# Reshaping a minibinder along a strand of NicP

The target was the porin-like protein NicP from Pseudomonadaceae: MQIQKFGRAGECTWQARYSYDFAKVGVPALTAGLVYLRGDNIDTVGANGRENGSGRSEWERDFIVGYVVPDGPLKNLGFMWKNAAWRNDIPGQRDQDENRLILSYSIPLL

The starting design was a 63-residue minibinder: EETSNITITLPFNFGDDDDDDEEKLKKAAAAVGAIVDAILNAPEGGEEAVEAIQSVADSIESS

Here is the predicted structure of the unmutated complex.
Amino acid sequence: MQIQKFGRAGECTWQARYSYDFAKVGVPALTAGLVYLRGDNIDTVGANGRENGSGRSEWERDFIVGYVVPDGPLKNLGFMWKNAAWRNDIPGQRDQDENRLILSYSIPLL
Amino acid sequence: EETSNITITLPFNFGDDDDDDEEKLKKAAAAVGAIVDAILNAPEGGEEAVEAIQSVADSIESS
């Protein structure tokens, strides 16, 4: 879960995860992942302390793509794109999208 | 064999209430280019390469 932790009071949460390593089709440096989280049974209160929502829900879809350069002058340069979309019908909350680009590089020390 | 790992995280979000998304993408592309250039121009091996590349990485994260 990239944007939200899905730990609201009374919330019932489930998730599904899928990942694929493209080595199975001849592209060993490439991976992709998908995570889906859905929370239901959310009750909320407004600023006045009174309930302003019941049975609300949220969900988040996270998409992760990773690539590490396998050979050449840039060998071991890693690239990871993480894309998340969070949606909800919770009063006072806005829908959110997030992208992260993560670069990594491993350098041998002698 | 020992290695040193350099990691850079470039958060960018496309909001629905402003138009700076293109600039965020340009910054991400520039960061990728700077790291690639640093890797290609780094001294061979060892701590000198780590120092050169880490310096570029630090500049990117501080901008």

The site centred on a target strand running from Asp97 to Pro108. The binder laid its own strand alongside, making backbone hydrogen bonds to the target's Asn99, Leu101, Leu103, Tyr105 and Ile107. Its two helices covered nearby hydrophobic side chains, including the target's Pro73, Leu74 and Leu77. All structures and outcomes here were computed, so they are plausible predictions that no measurement has confirmed.

## G46N+I53V

The model suggested that G46N+I53V left affinity about where it was. In the binder's second helix, Asn46 kept a hydrogen bond to the backbone of target Pro108 and added contact with target Ile107. The shorter Val53 lost that same isoleucine while staying against target Tyr105. The two effects may have cancelled, and the starting design was retained.

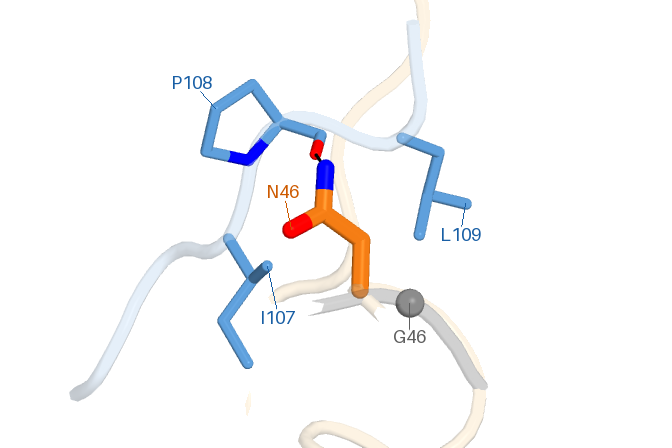
G46N is shown with target Ile107, Pro108 and Leu109, the old residue in gray, the new in orange and the target in blue. Dashes in these pictures mark polar contacts in a single prediction; the discussion ignores those that don't recur across predictions.

## S4L+D17N+I35N+A49V

Predicted binding for S4L+D17N+I35N+A49V showed a loss relative to the starting design. Binder Ser4 had paired with target Ile107 and rested against Leu109, while binder Ile35 had grazed target Leu77 and Leu103. The variant could not be placed reliably. Crowding at position 4 or a polar asparagine beside those leucines might have been responsible, and none of the changes was kept.

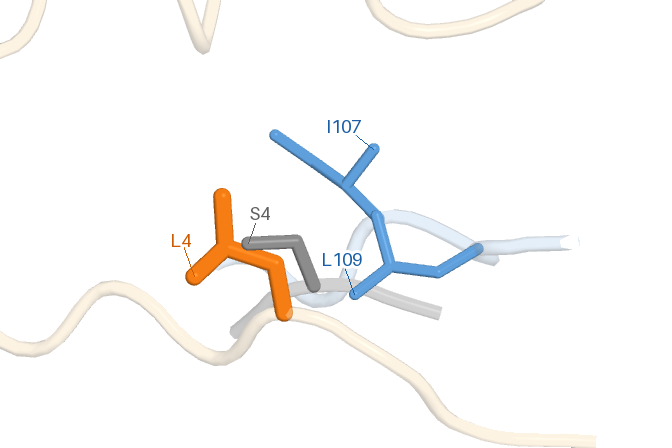
S4L is shown with target Ile107 and Leu109.

## S4A+G46P

When S4A+G46P was assessed, it was predicted to outperform the starting design. On the binder's strand, Ala4 preserved the backbone bond to target Ile107 and the contact with Leu109. In the second helix, Pro46 gave up glycine's hydrogen bond to target Pro108 and settled against Leu109 as well. More nonpolar surroundings plausibly suited that leucine, though neither change could be credited alone. This became the best design so far.

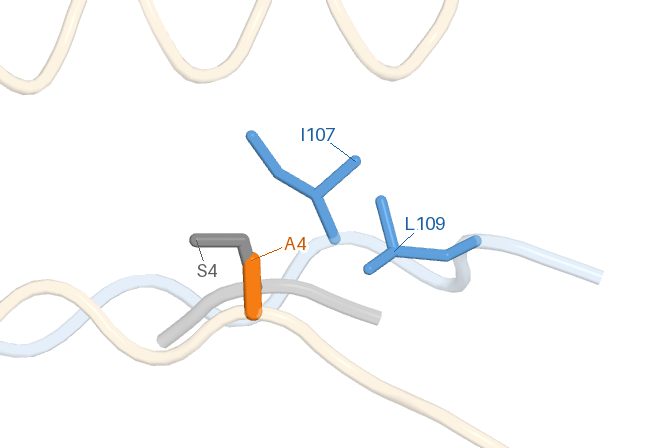
S4A is shown beside target Ile107 and Leu109.

## A4V+I39A

A4V+I39A raised a flag for a possible large loss of affinity. Ile39, in the binder's first helix, had bridged target Leu74, Leu77 and Tyr105, a span that alanine would struggle to fill. Valine at binder position 4 also added bulk near target Leu109. No dependable complex emerged to confirm either explanation, and the pair was dropped.

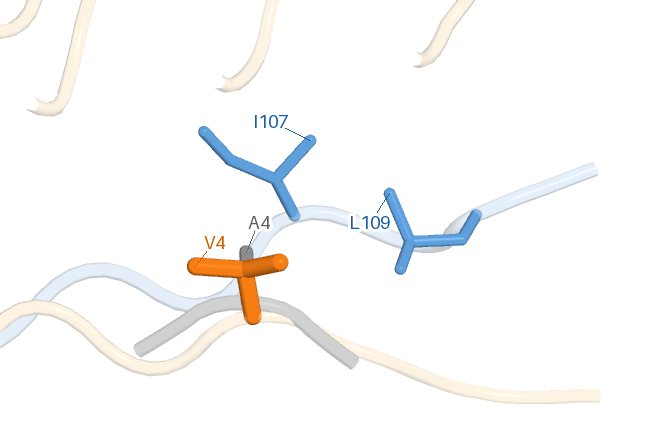
A4V is shown with target Ile107 and Leu109.

## F12W+I39F

The modelled interaction suffered badly with F12W+I39F. Binder Phe12 had lain against target Asn99 and Leu101 at one end of the paired strands. Tryptophan there, or a rigid phenylalanine ring replacing binder Ile39, may have been too large, although the variant's placement was too uncertain to tell. Neither was retained.

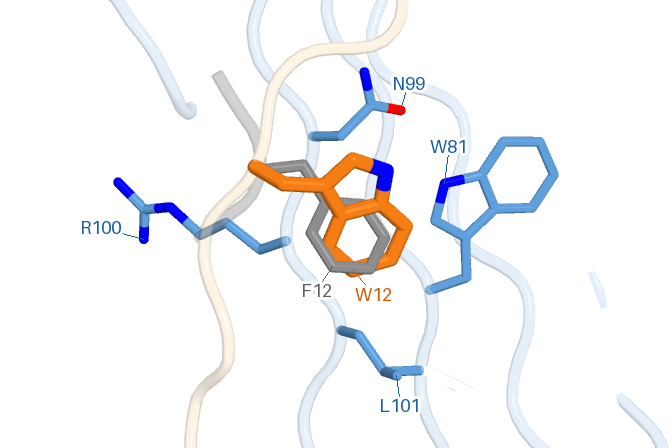
F12W is shown among target Trp81, Asn99, Arg100 and Leu101.

## I6L+L10V

With I6L+L10V, the binder was expected to bind far less readily than the best design so far. Its Ile6 had paired with target Tyr105, and its Leu10 had both paired with and leaned on target Leu101. These changes preserved hydrophobic character but altered branching and reach, suggesting that shape mattered along the strand. The variant had no trustworthy binding arrangement and was set aside.

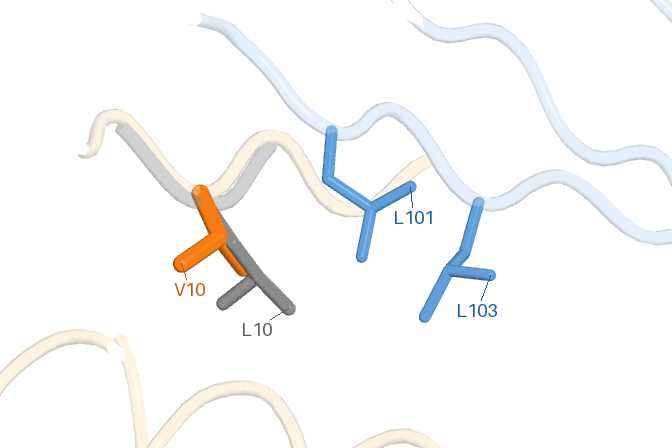
L10V is shown with target Leu101 and Leu103.

## T7K+I39W

The model suggested that T7K+I39W left affinity far lower than before. Binder Thr7 had only skimmed target Ile102, Leu103 and Ser104, and the new contacts could not be established. Alanine, phenylalanine and tryptophan at binder position 39 had now all accompanied large losses. That pointed to a close fit for isoleucine, although each replacement came with another change. Both original residues stayed.

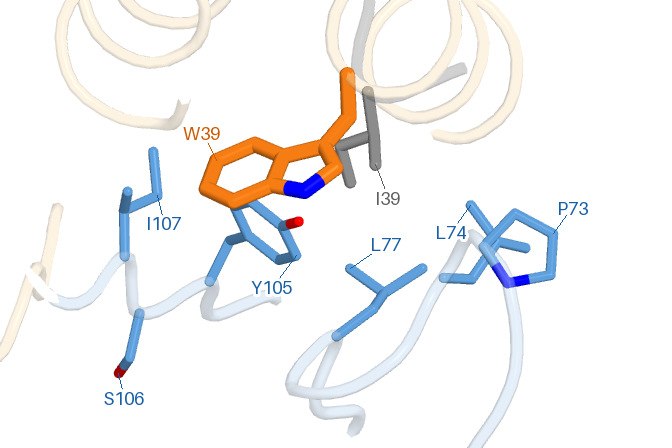
I39W, overlaid on the earlier design's pose, is shown with target Pro73, Leu74, Leu77 and Tyr105 through Ile107.

## E1D+E2L+A4V+L10F

For E1D+E2L+A4V+L10F, computed binding showed a loss relative to the best design so far. Binder Glu2 had bonded to the backbone of target Leu109 and touched both it and Leu110. The new geometry was unresolved, but a larger residue at binder position 4 and a replacement of Leu10 again coincided with a setback. The variant was discarded.

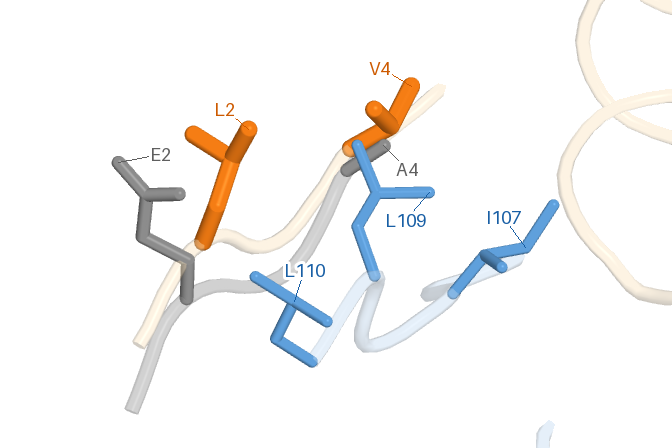
E2L and A4V are shown with target Ile107, Leu109 and Leu110.

## E1G+E2P

On assessment, E1G+E2P was predicted to outperform the best design so far. At the binder's tip, Gly1 lost a faint contact with target Leu110. Pro2 kept the backbone bond to target Leu109 and lay against Leu110, though no longer against Leu109. Removing negative charges beside these leucines, or stiffening the tip with proline, may have helped. Both changes were carried forward.

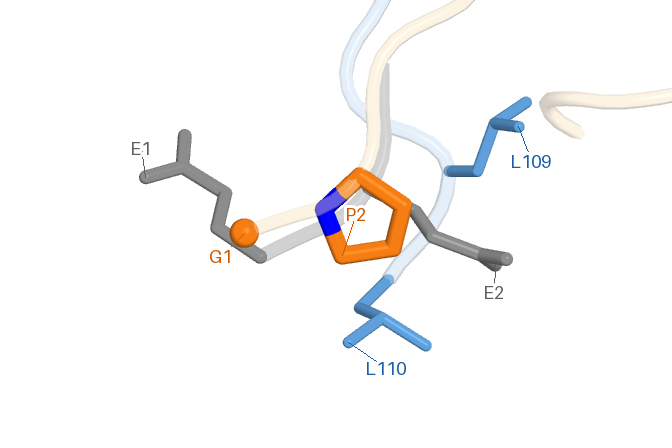
E1G and E2P are shown with target Leu109 and Leu110.

## F12W+P46H

The flag on F12W+P46H was for a possible steep fall in affinity. Binder Phe12 had contacted target Asn99, Arg100 and Leu101, while binder Pro46 had covered target Leu109. With no credible placement for the variant, the cause stayed open, but a second large loss involving Trp12 strengthened the suspicion that it fitted poorly. Neither change survived.

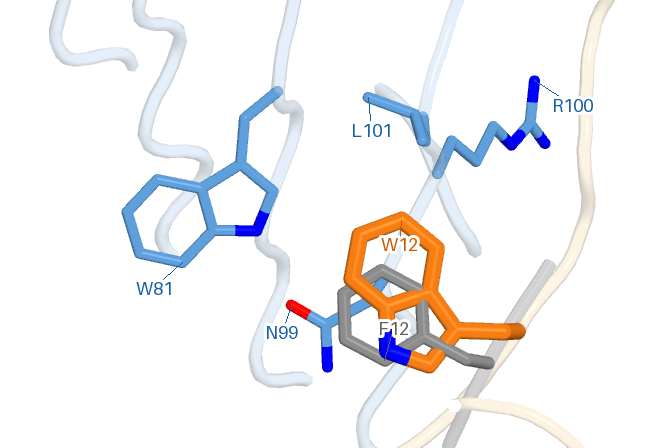
F12W is shown beside target Trp81, Asn99, Arg100 and Leu101.

## T3E+I8V+D21N+V36I

The predicted interaction benefited from T3E+I8V+D21N+V36I. On the binder's strand, Glu3 only brushed the target, and Val8 kept the backbone bond to target Leu103. In the first helix, Asn21 made no lasting contact, and Ile36 stayed on target Leu74.

The unchanged binder residue Ile35 now nestled against target Leu103. Perhaps a smaller strand residue and a larger helix residue let the helix settle differently, but no single change was isolated. The whole set entered the best design so far.

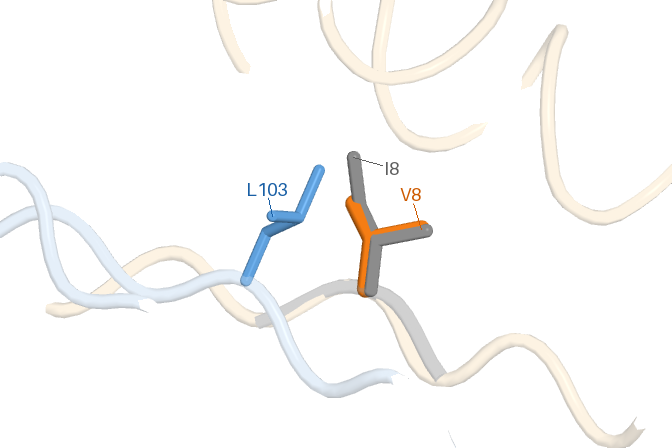
I8V is shown with target Leu103.

## E3A+L10V+A31V+P46I

Carrying E3A+L10V+A31V+P46I, the binder was modelled as binding much less readily. Its Glu3 and Ala31 had been marginal contacts, whereas its Leu10 and Pro46 had sat against target Leu101 and Leu109, respectively. The latter pair seemed the likelier source of trouble, particularly as Val10 had appeared in an earlier loss. No reliable structure could settle this, and the changes were abandoned.

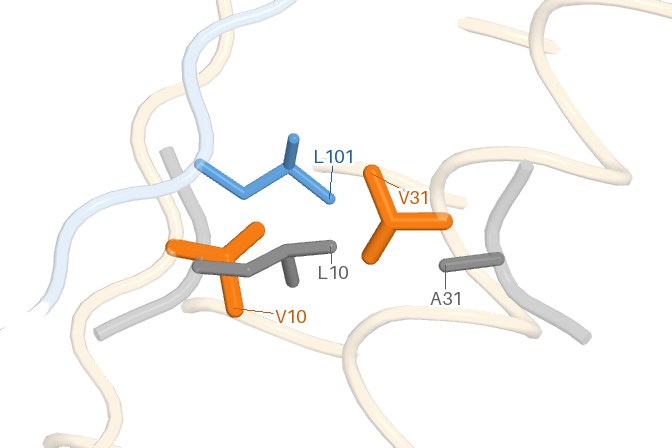
L10V and A31V are shown with target Leu101.

## L10F+P46V

The model put affinity for L10F+P46V far below that of the best design so far. The binder residues facing target Leu101 and Leu109 were again replaced, and again the complex was poorly defined. Both smaller and larger substitutes for binder Leu10 had fared badly, and losing Pro46 may also have removed a useful constraint at the start of the second helix. Leucine and proline remained.

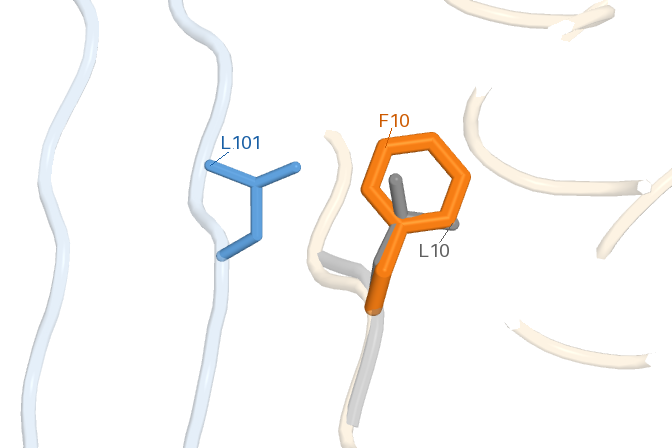
L10F is shown with target Leu101.

## E23K+A28V

Predicted binding for E23K+A28V showed a gain over the best design so far. Both changes lay in the binder's first helix. Position 23 had no steady contact before or after, and Val28, like alanine, only grazed target Leu101. Binder Val32 even lost contact with target Phe79, so the contacts did not explain the gain. Both changes were adopted.

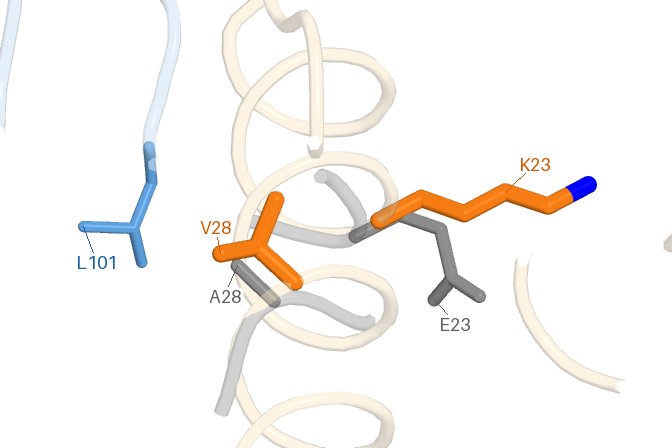
E23K and A28V are shown with target Leu101.

## E47V+A52Y

Once assessed, E47V+A52Y was predicted to perform much like the best design so far. In the binder's second helix, Val47 lost glutamate's light touch on target Leu109, and position 52 remained out of steady contact. Binder Ala4 also stopped resting against that leucine, apparently at little cost. The pair was not taken forward.

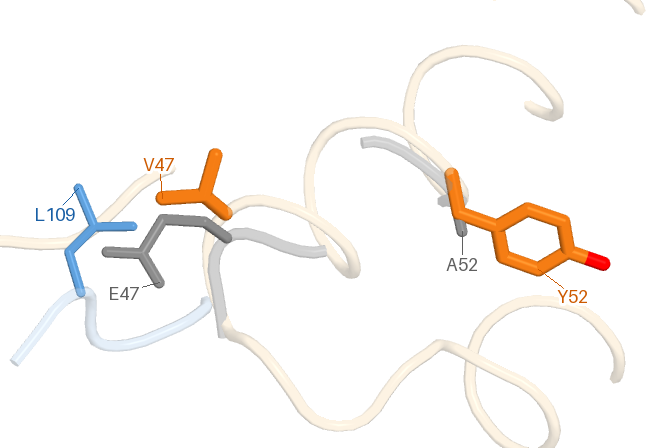
E47V and A52Y are shown with target Leu109.

## G45K+A49R

G45K+A49R was flagged as possibly making no difference to predicted affinity. Binder Lys45, in a loop, engaged the target no more than glycine had. Binder Arg49 traded alanine's slight contact with target Ile107 for a hydrogen bond to Tyr105. The cost of ordering a long, charged side chain may have offset that bond, and the best design so far stood.

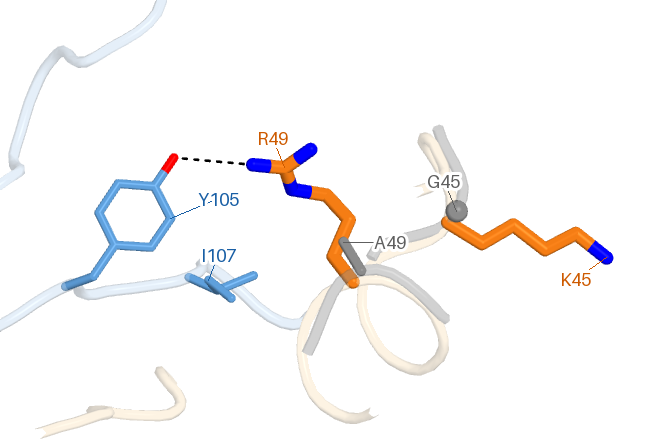
G45K and A49R are shown with target Tyr105 and Ile107.

## The final design and what the predictions favored

The best design overall came from the E23K+A28V variant and was predicted to bind far better than the start. It carried E1G+E2P+T3E+S4A+I8V+D21N+E23K+A28V+V36I+G46P.

Its sequence was: GPEANITVTLPFNFGDDDDDNEKKLKKVAAAVGAIIDAILNAPEGPEEAVEAIQSVADSIESS

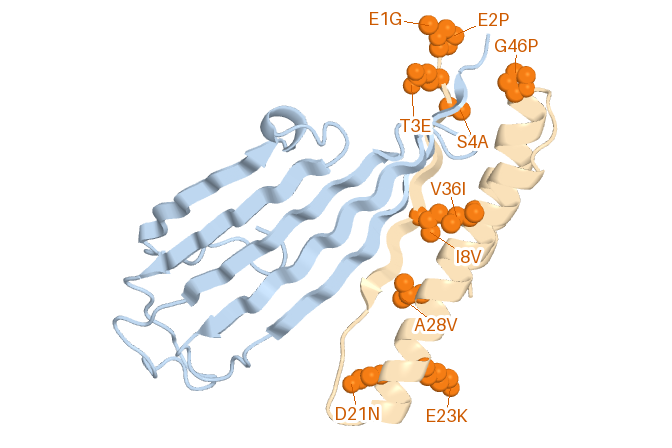
The final complex is shown with the target in pale blue, the binder in pale orange and the side chains that differ from the start as orange spheres.

The predictions favored a binder strand whose positions 4, 6, 8, 10 and 12 paired with the target's backbone from Ile107 to Asn99. The preferred binder side chains were a small Ala4, branched Ile6 and Val8, Leu10 against target Leu101, and Phe12 against target Asn99.

They also favored aliphatic cover from the binder's first helix, with Ile35 on target Leu103, Ile36 and Leu40 on target Leu74, and Ile39 among target Leu74, Leu77 and Tyr105. From the second helix, Val50 and Ile53 covered target Ile107 and Tyr105, while binder prolines at 2 and 46 met the target's terminal leucines.

Because changes always came in groups, the cautions remained inferences. The predictions argued against bulk at binder position 4, tryptophan at 12, shrinking or enlarging Leu10 or Ile39, and exchanging Pro46 for histidine, isoleucine or valine.